Scientist: The target is a cytoplasmic protein from Betaproteobacteria, possibly just one domain of it.

Target: MNKYRLQIWQYDRLWGSFESEGPQAKFAIQDMHHRLPAEQGFQFKLFIARDEKRIIESGPAGIRLLAAEVLYEEMAWPLLIHQPA

Starting nanobody: QVQLVESGGGLVQAEGSLRLSCLVSGDIKNIFSLGWYRQAPGKQREFVARISVFDNTKYADSVRGRFTISKDNSKKTLYLQMGSLQPEDTAVYYCRLDSFRVYWGQGTQVTVSS

Where is the site?

Colleague: It spans a helix carrying target Q30 and H33, strands carrying F44 to L46 and E74, and a loop containing W77. Numbering runs sequentially along each chain, without an antibody scheme. Every structure and binding verdict here is computed, not measured.

Scientist: Does K29M improve predicted binding over the starting design, our baseline?

Colleague: No, it declines sharply. This CDR1 lysine rests against target E74, and the mutant finds no reliable pose. Losing a positive charge beside that acid may be the cause.

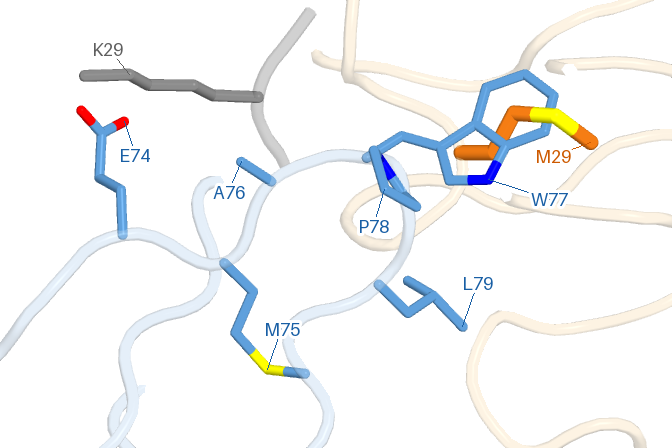
K29M overlaid on the earlier pose near target E74 and W77, with the old side chain gray, the new orange and target residues blue. Throughout, dashed lines are the polar contacts of just the one model drawn; the text goes by what most predictions agree on, which may be fewer bonds.

Scientist: Is predicted binding stronger or weaker with R96G and S99Y?

Colleague: Much weaker, with no dependable placement. In CDR3, glycine cannot keep R96's salt bridge to target E39, while tyrosine adds bulk where serine only grazes target F44. Either could be responsible.

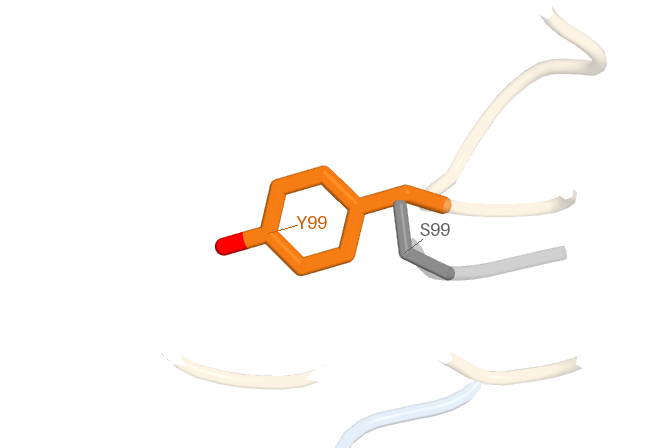
S99Y overlaid on the earlier pose, with no target residue near enough to draw.

Scientist: How is F54Y predicted to fare: better, worse or a tie?

Colleague: Far worse. This CDR2 phenylalanine nestles among target Y4, K26, I29 and Q30. Adding just a hydroxyl leaves the pose uncertain, suggesting little tolerance for extra length or polarity.

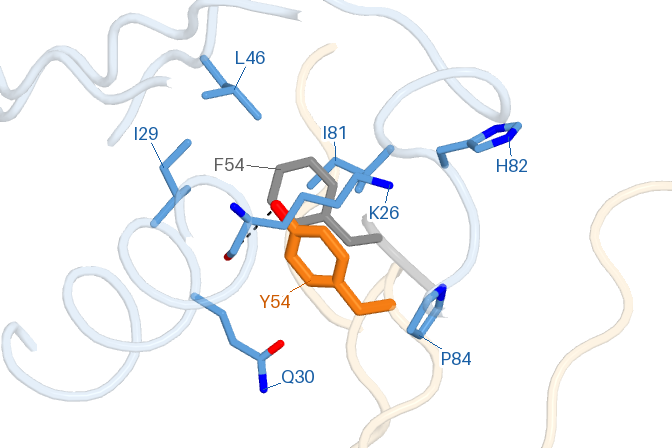
F54Y with target K26, I29 and Q30.

Scientist: What affinity change is expected from K29I, N30L and R96H?

Colleague: A large decrease, without a trustworthy pose. Leucine lacks the polar side chain N30 offers target E74 and the L46 backbone. The positive charges facing target E74 and E39 also go, so blame is unclear.

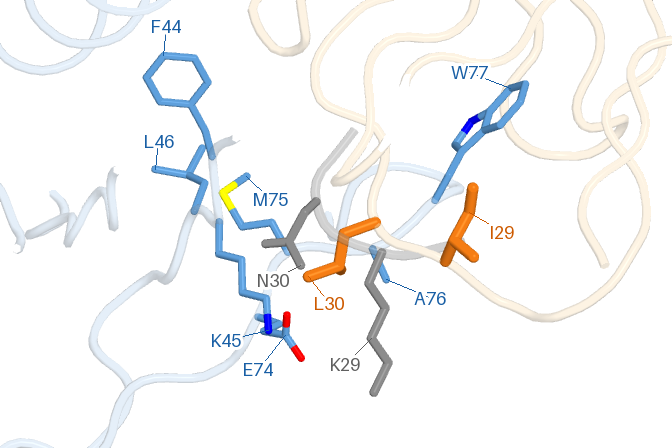
N30L and K29I overlaid on the earlier pose near target K45, L46 and E74.

Scientist: Do S52R, F54G and F100W reduce predicted affinity?

Colleague: Yes, it seems to fall steeply, and no convincing complex forms. The edits replace a serine hydrogen-bonded to target Q30, remove the ring at 54 and enlarge the CDR3 ring lying against target W9, Q43 and K45.

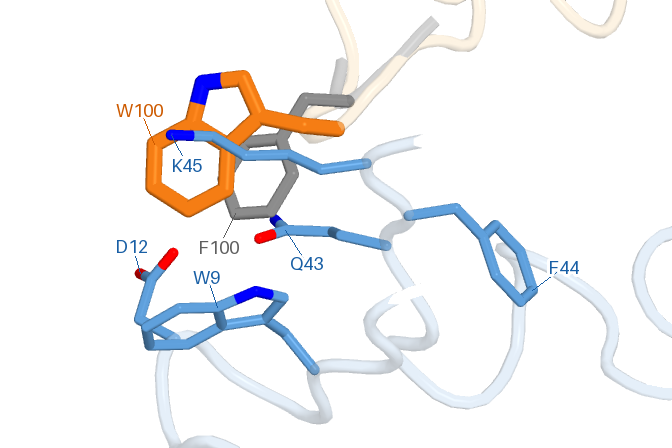
F100W with target W9, Q43 and K45.

Scientist: Claim: N30S with N56D beats the baseline in predicted binding. Agree?

Colleague: Agree, and this becomes the baseline. The smaller S30 keeps asparagine's hydrogen bonds to target E74 and the L46 and M75 backbones. In CDR2, D56 still bonds to target Q30. The contacts don't explain the gain.

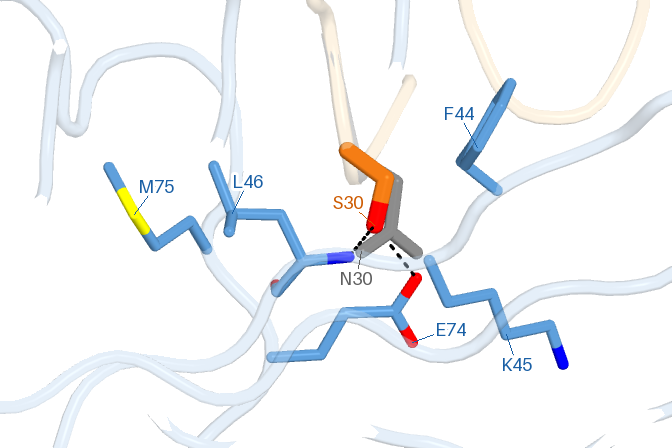
N30S with target L46, E74 and M75.

Scientist: Do L34V, V53F and R101H improve modelled binding?

Colleague: No, it is on a par, so the baseline stays. F53 trades valine's contact with target L80 for K26, L46 and M75. That may offset V34 withdrawing from target W77 and H101 losing arginine's salt bridge to target D12.

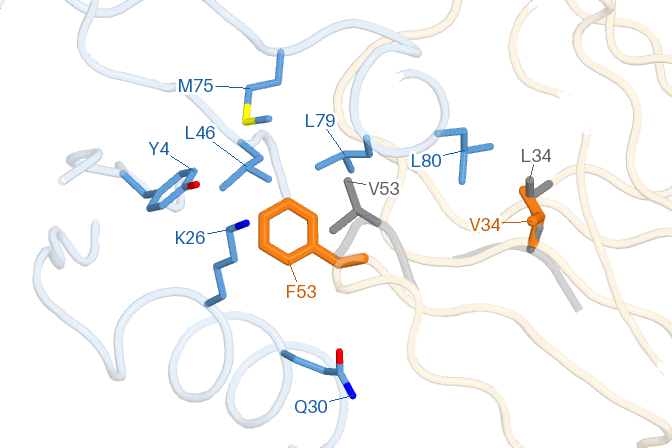
V53F and L34V with target K26, L46 and M75.

Scientist: Stronger or weaker in the prediction: K29Q, S99I and F100I?

Colleague: Much weaker, with the placement unresolved. The charge beside target E74 goes again, position 99 grows, and the ring against target W9 disappears. Their effects can't be separated.

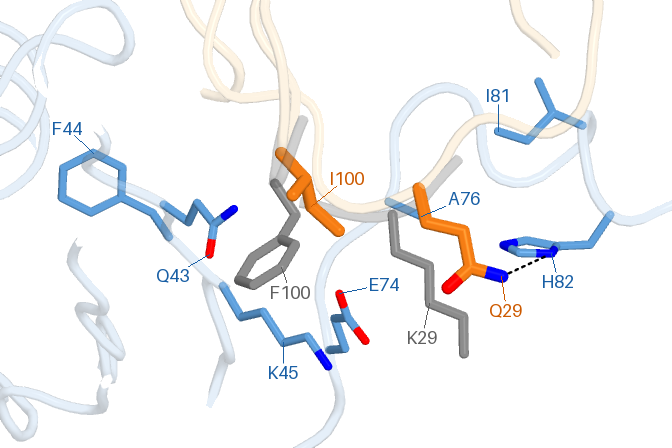
F100I and K29Q with target Q43, K45 and E74.

Scientist: What is the computed verdict on D56R with R101G?

Colleague: Far worse, with no settled pose. A long cation replaces the aspartate bonded to target Q30, and the bridge to target D12 goes. The R101H mutant ties without that bridge, so its loss may not be the whole explanation.

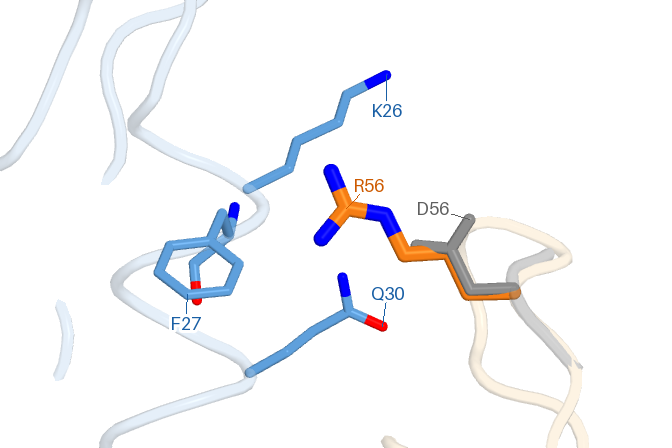
D56R overlaid on the earlier pose near target K26, F27 and Q30.

Scientist: How is affinity expected to change with S30T, V53I and F100N?

Colleague: It drops greatly, and the pose is unreliable. Threonine adds a methyl amid serine's hydrogen bonds, isoleucine enlarges the residue beside target L80, and asparagine removes the aromatic surface facing target W9. Any could matter.

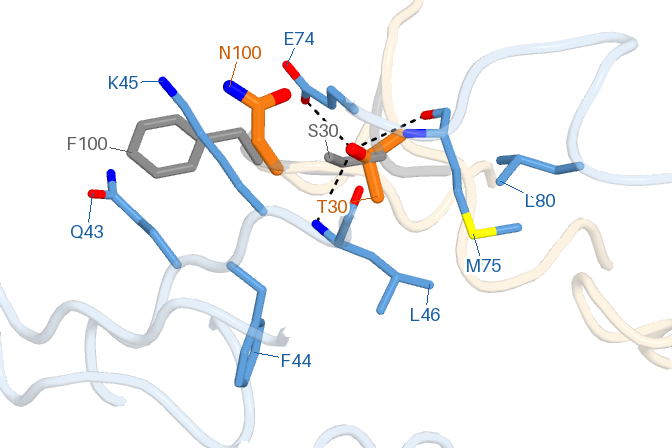
S30T and F100N with target Q43, K45, L46 and E74.

Scientist: Do I28T, I31V and S99A lower predicted affinity?

Colleague: No, it seems to rise, and all three carry forward. In CDR1, T28 keeps isoleucine's backbone bond to target W77 and adds packing and another hydrogen bond there, plausibly helping. V31 still touches W77, and A99, like serine, only brushes target F44.

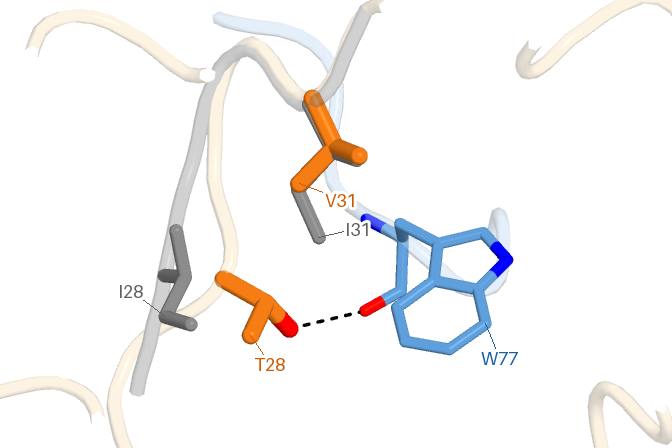
I28T and I31V with target W77.

Scientist: Suppose I say D56L is predicted to beat the baseline.

Colleague: I disagree; it's about equal, and D56 stays. Leucine gives up the hydrogen bond to target Q30, so that bond appears dispensable.

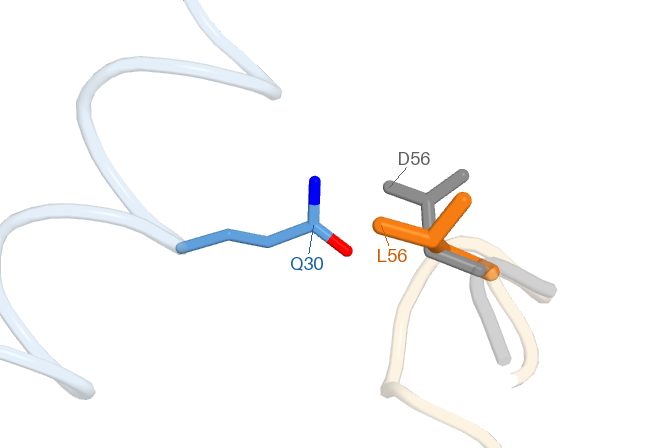
D56L with target Q30.

Scientist: Does predicted binding improve with F54L and R101N?

Colleague: No, it declines. L54 loses the ring's contact with target Y4 and picks up F27. N101 exchanges the bridge to target D12 for a hydrogen bond to Q43. These replacements apparently don't compensate.

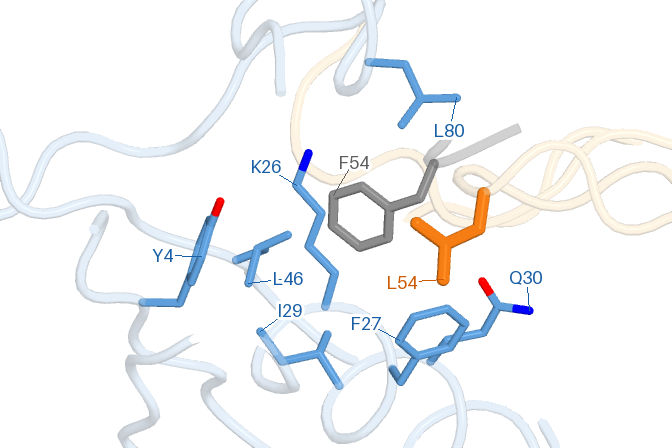
F54L with target Y4, K26, F27 and Q30.

Scientist: Is the F32I mutant modelled as stronger or weaker?

Colleague: Stronger, making it the baseline. In CDR1, phenylalanine touches target L6, I29, H33, F44 and L46; isoleucine keeps only H33 and F44. But binder D98 gains a hydrogen bond to target H33, and binder S30 and S52 gain packing, although D56 loses its bond. Perhaps the smaller side chain lets its neighbours seat better.

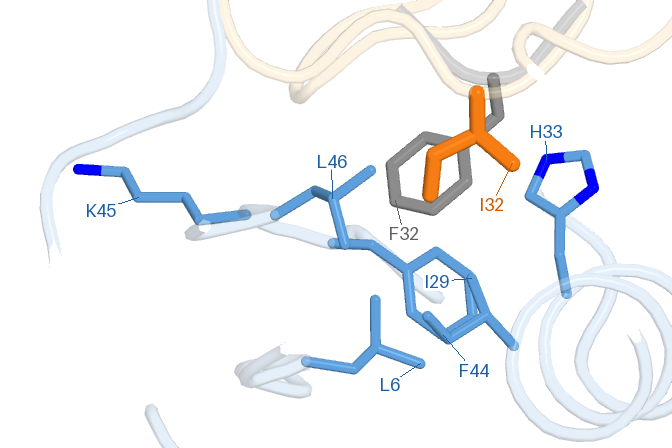
F32I with target L6, I29, H33, F44 and L46.

Scientist: Better, worse or tied in the prediction: S33V, S52R and F54L?

Colleague: Worse. V33, like serine, hardly reaches target H33. R52 loses the hydrogen bond to target Q30, L54 loses target Y4, and binder D98's hydrogen bond disappears. Those losses may add up.

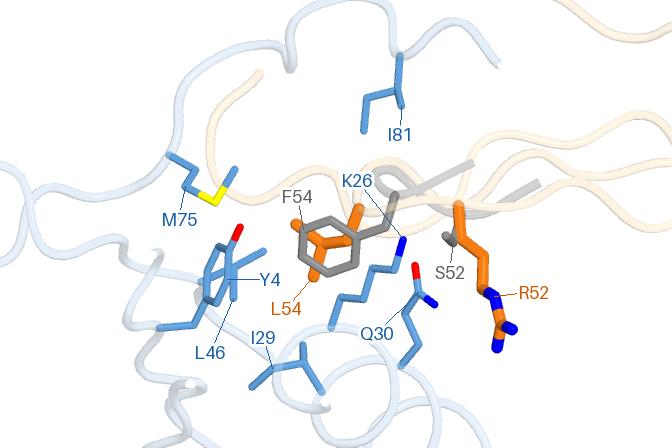
F54L and S52R with target Y4, K26, I29 and Q30.

Scientist: What should we expect for affinity with R50K, F54L and F100I?

Colleague: A large decrease. In CDR2, K50 bonds to target H34, which arginine scarcely touches. But L54 trades target Q30 for M75, I100 loses target W9, and binder S30 and S52 each lose a hydrogen bond. The new contacts seem a poor exchange.

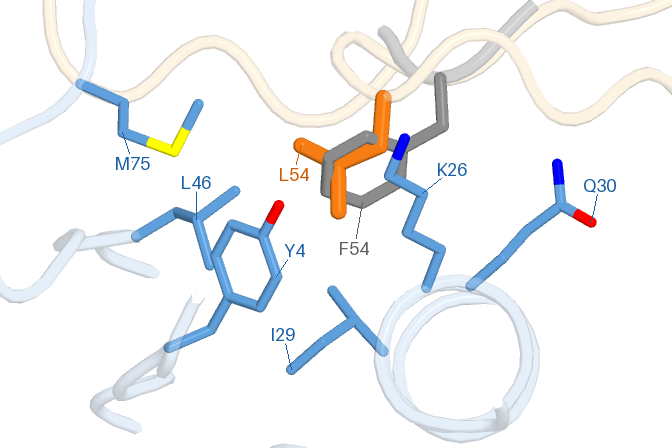
F54L with target Y4, K26, I29 and M75.

Scientist: Do S33R, R96Y and A99K cost predicted affinity?

Colleague: Yes, it seems to fall heavily. R33 reaches target H33 more fully than serine, but binder D98 stops packing there. Neither Y96 nor K99 holds a lasting target contact, and losing the bridge to target E39 probably contributes.

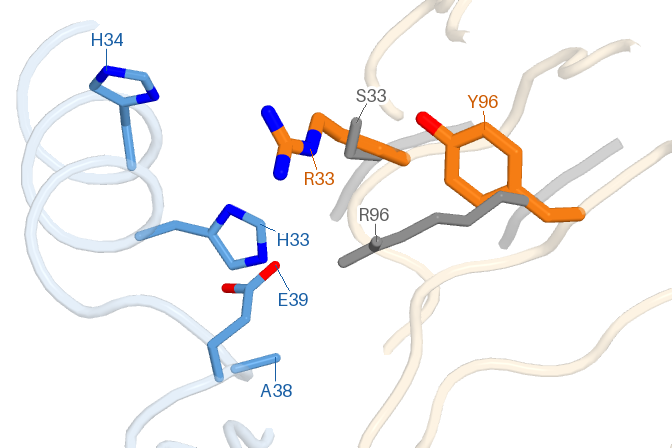
S33R and R96Y with target H33, H34 and E39.

Scientist: Agree or disagree: L34H with F54I is predicted to outperform the baseline?

Colleague: Disagree; it is worse. H34 largely loses leucine's packing on target W77, and I54 trades target Y4 and I29 for F27. The pose shifts and binder T28 loses a hydrogen bond, suggesting both patches help position the nanobody.

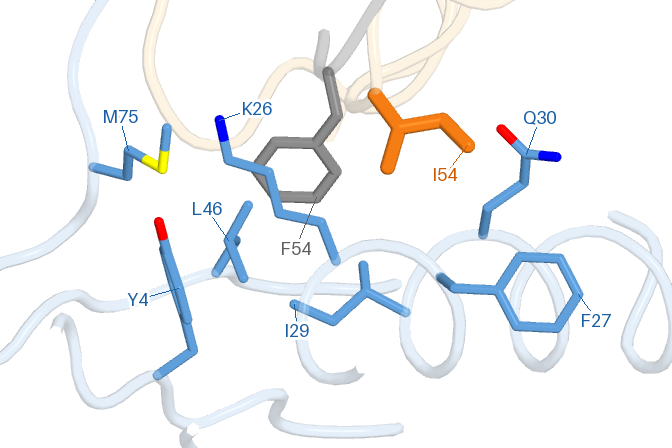
F54I with target Y4, K26, F27, I29 and Q30.

Scientist: Which design comes out best overall?

Colleague: The one carrying I28T, N30S, I31V, F32I, N56D and S99A. Its predicted binding is far better than the start's, with a confidently modelled interface.

Final sequence: QVQLVESGGGLVQAEGSLRLSCLVSGDTKSVISLGWYRQAPGKQREFVARISVFDDTKYADSVRGRFTISKDNSKKTLYLQMGSLQPEDTAVYYCRLDAFRVYWGQGTQVTVSS

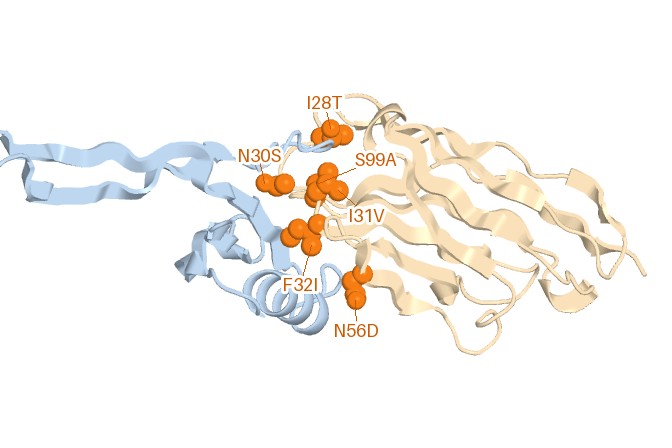
The final complex, target pale blue and binder pale orange, with side chains that differ from the start as orange spheres.

Scientist: So what does this target want from a binder?

Colleague: The predictions favor surrounding target W77 with binder V24, T28, V31, L34 and framework residues 71, 73 and 76, combining packing with hydrogen bonds. They favor lysine at 29 beside target E74, a small hydrogen-bonding residue at 30, isoleucine over phenylalanine at 32, and phenylalanine at 54 against the helix. Single edits support the choices at 29, 32 and 54.

On evidence from combined edits only, they also favor S52 bonding to target Q30, R96 pairing with target E39, a small residue at 99 and F100 against target W9. Binder D98, never varied, bonds to target H33. Position 56 accepts aspartate or leucine, and R101's salt bridge may be negotiable.

They argue against removing the positive charge at 29 or 96, replacing either ring at 54 or 100, even with a similar one, and judging a side chain simply by how much of the target it touches.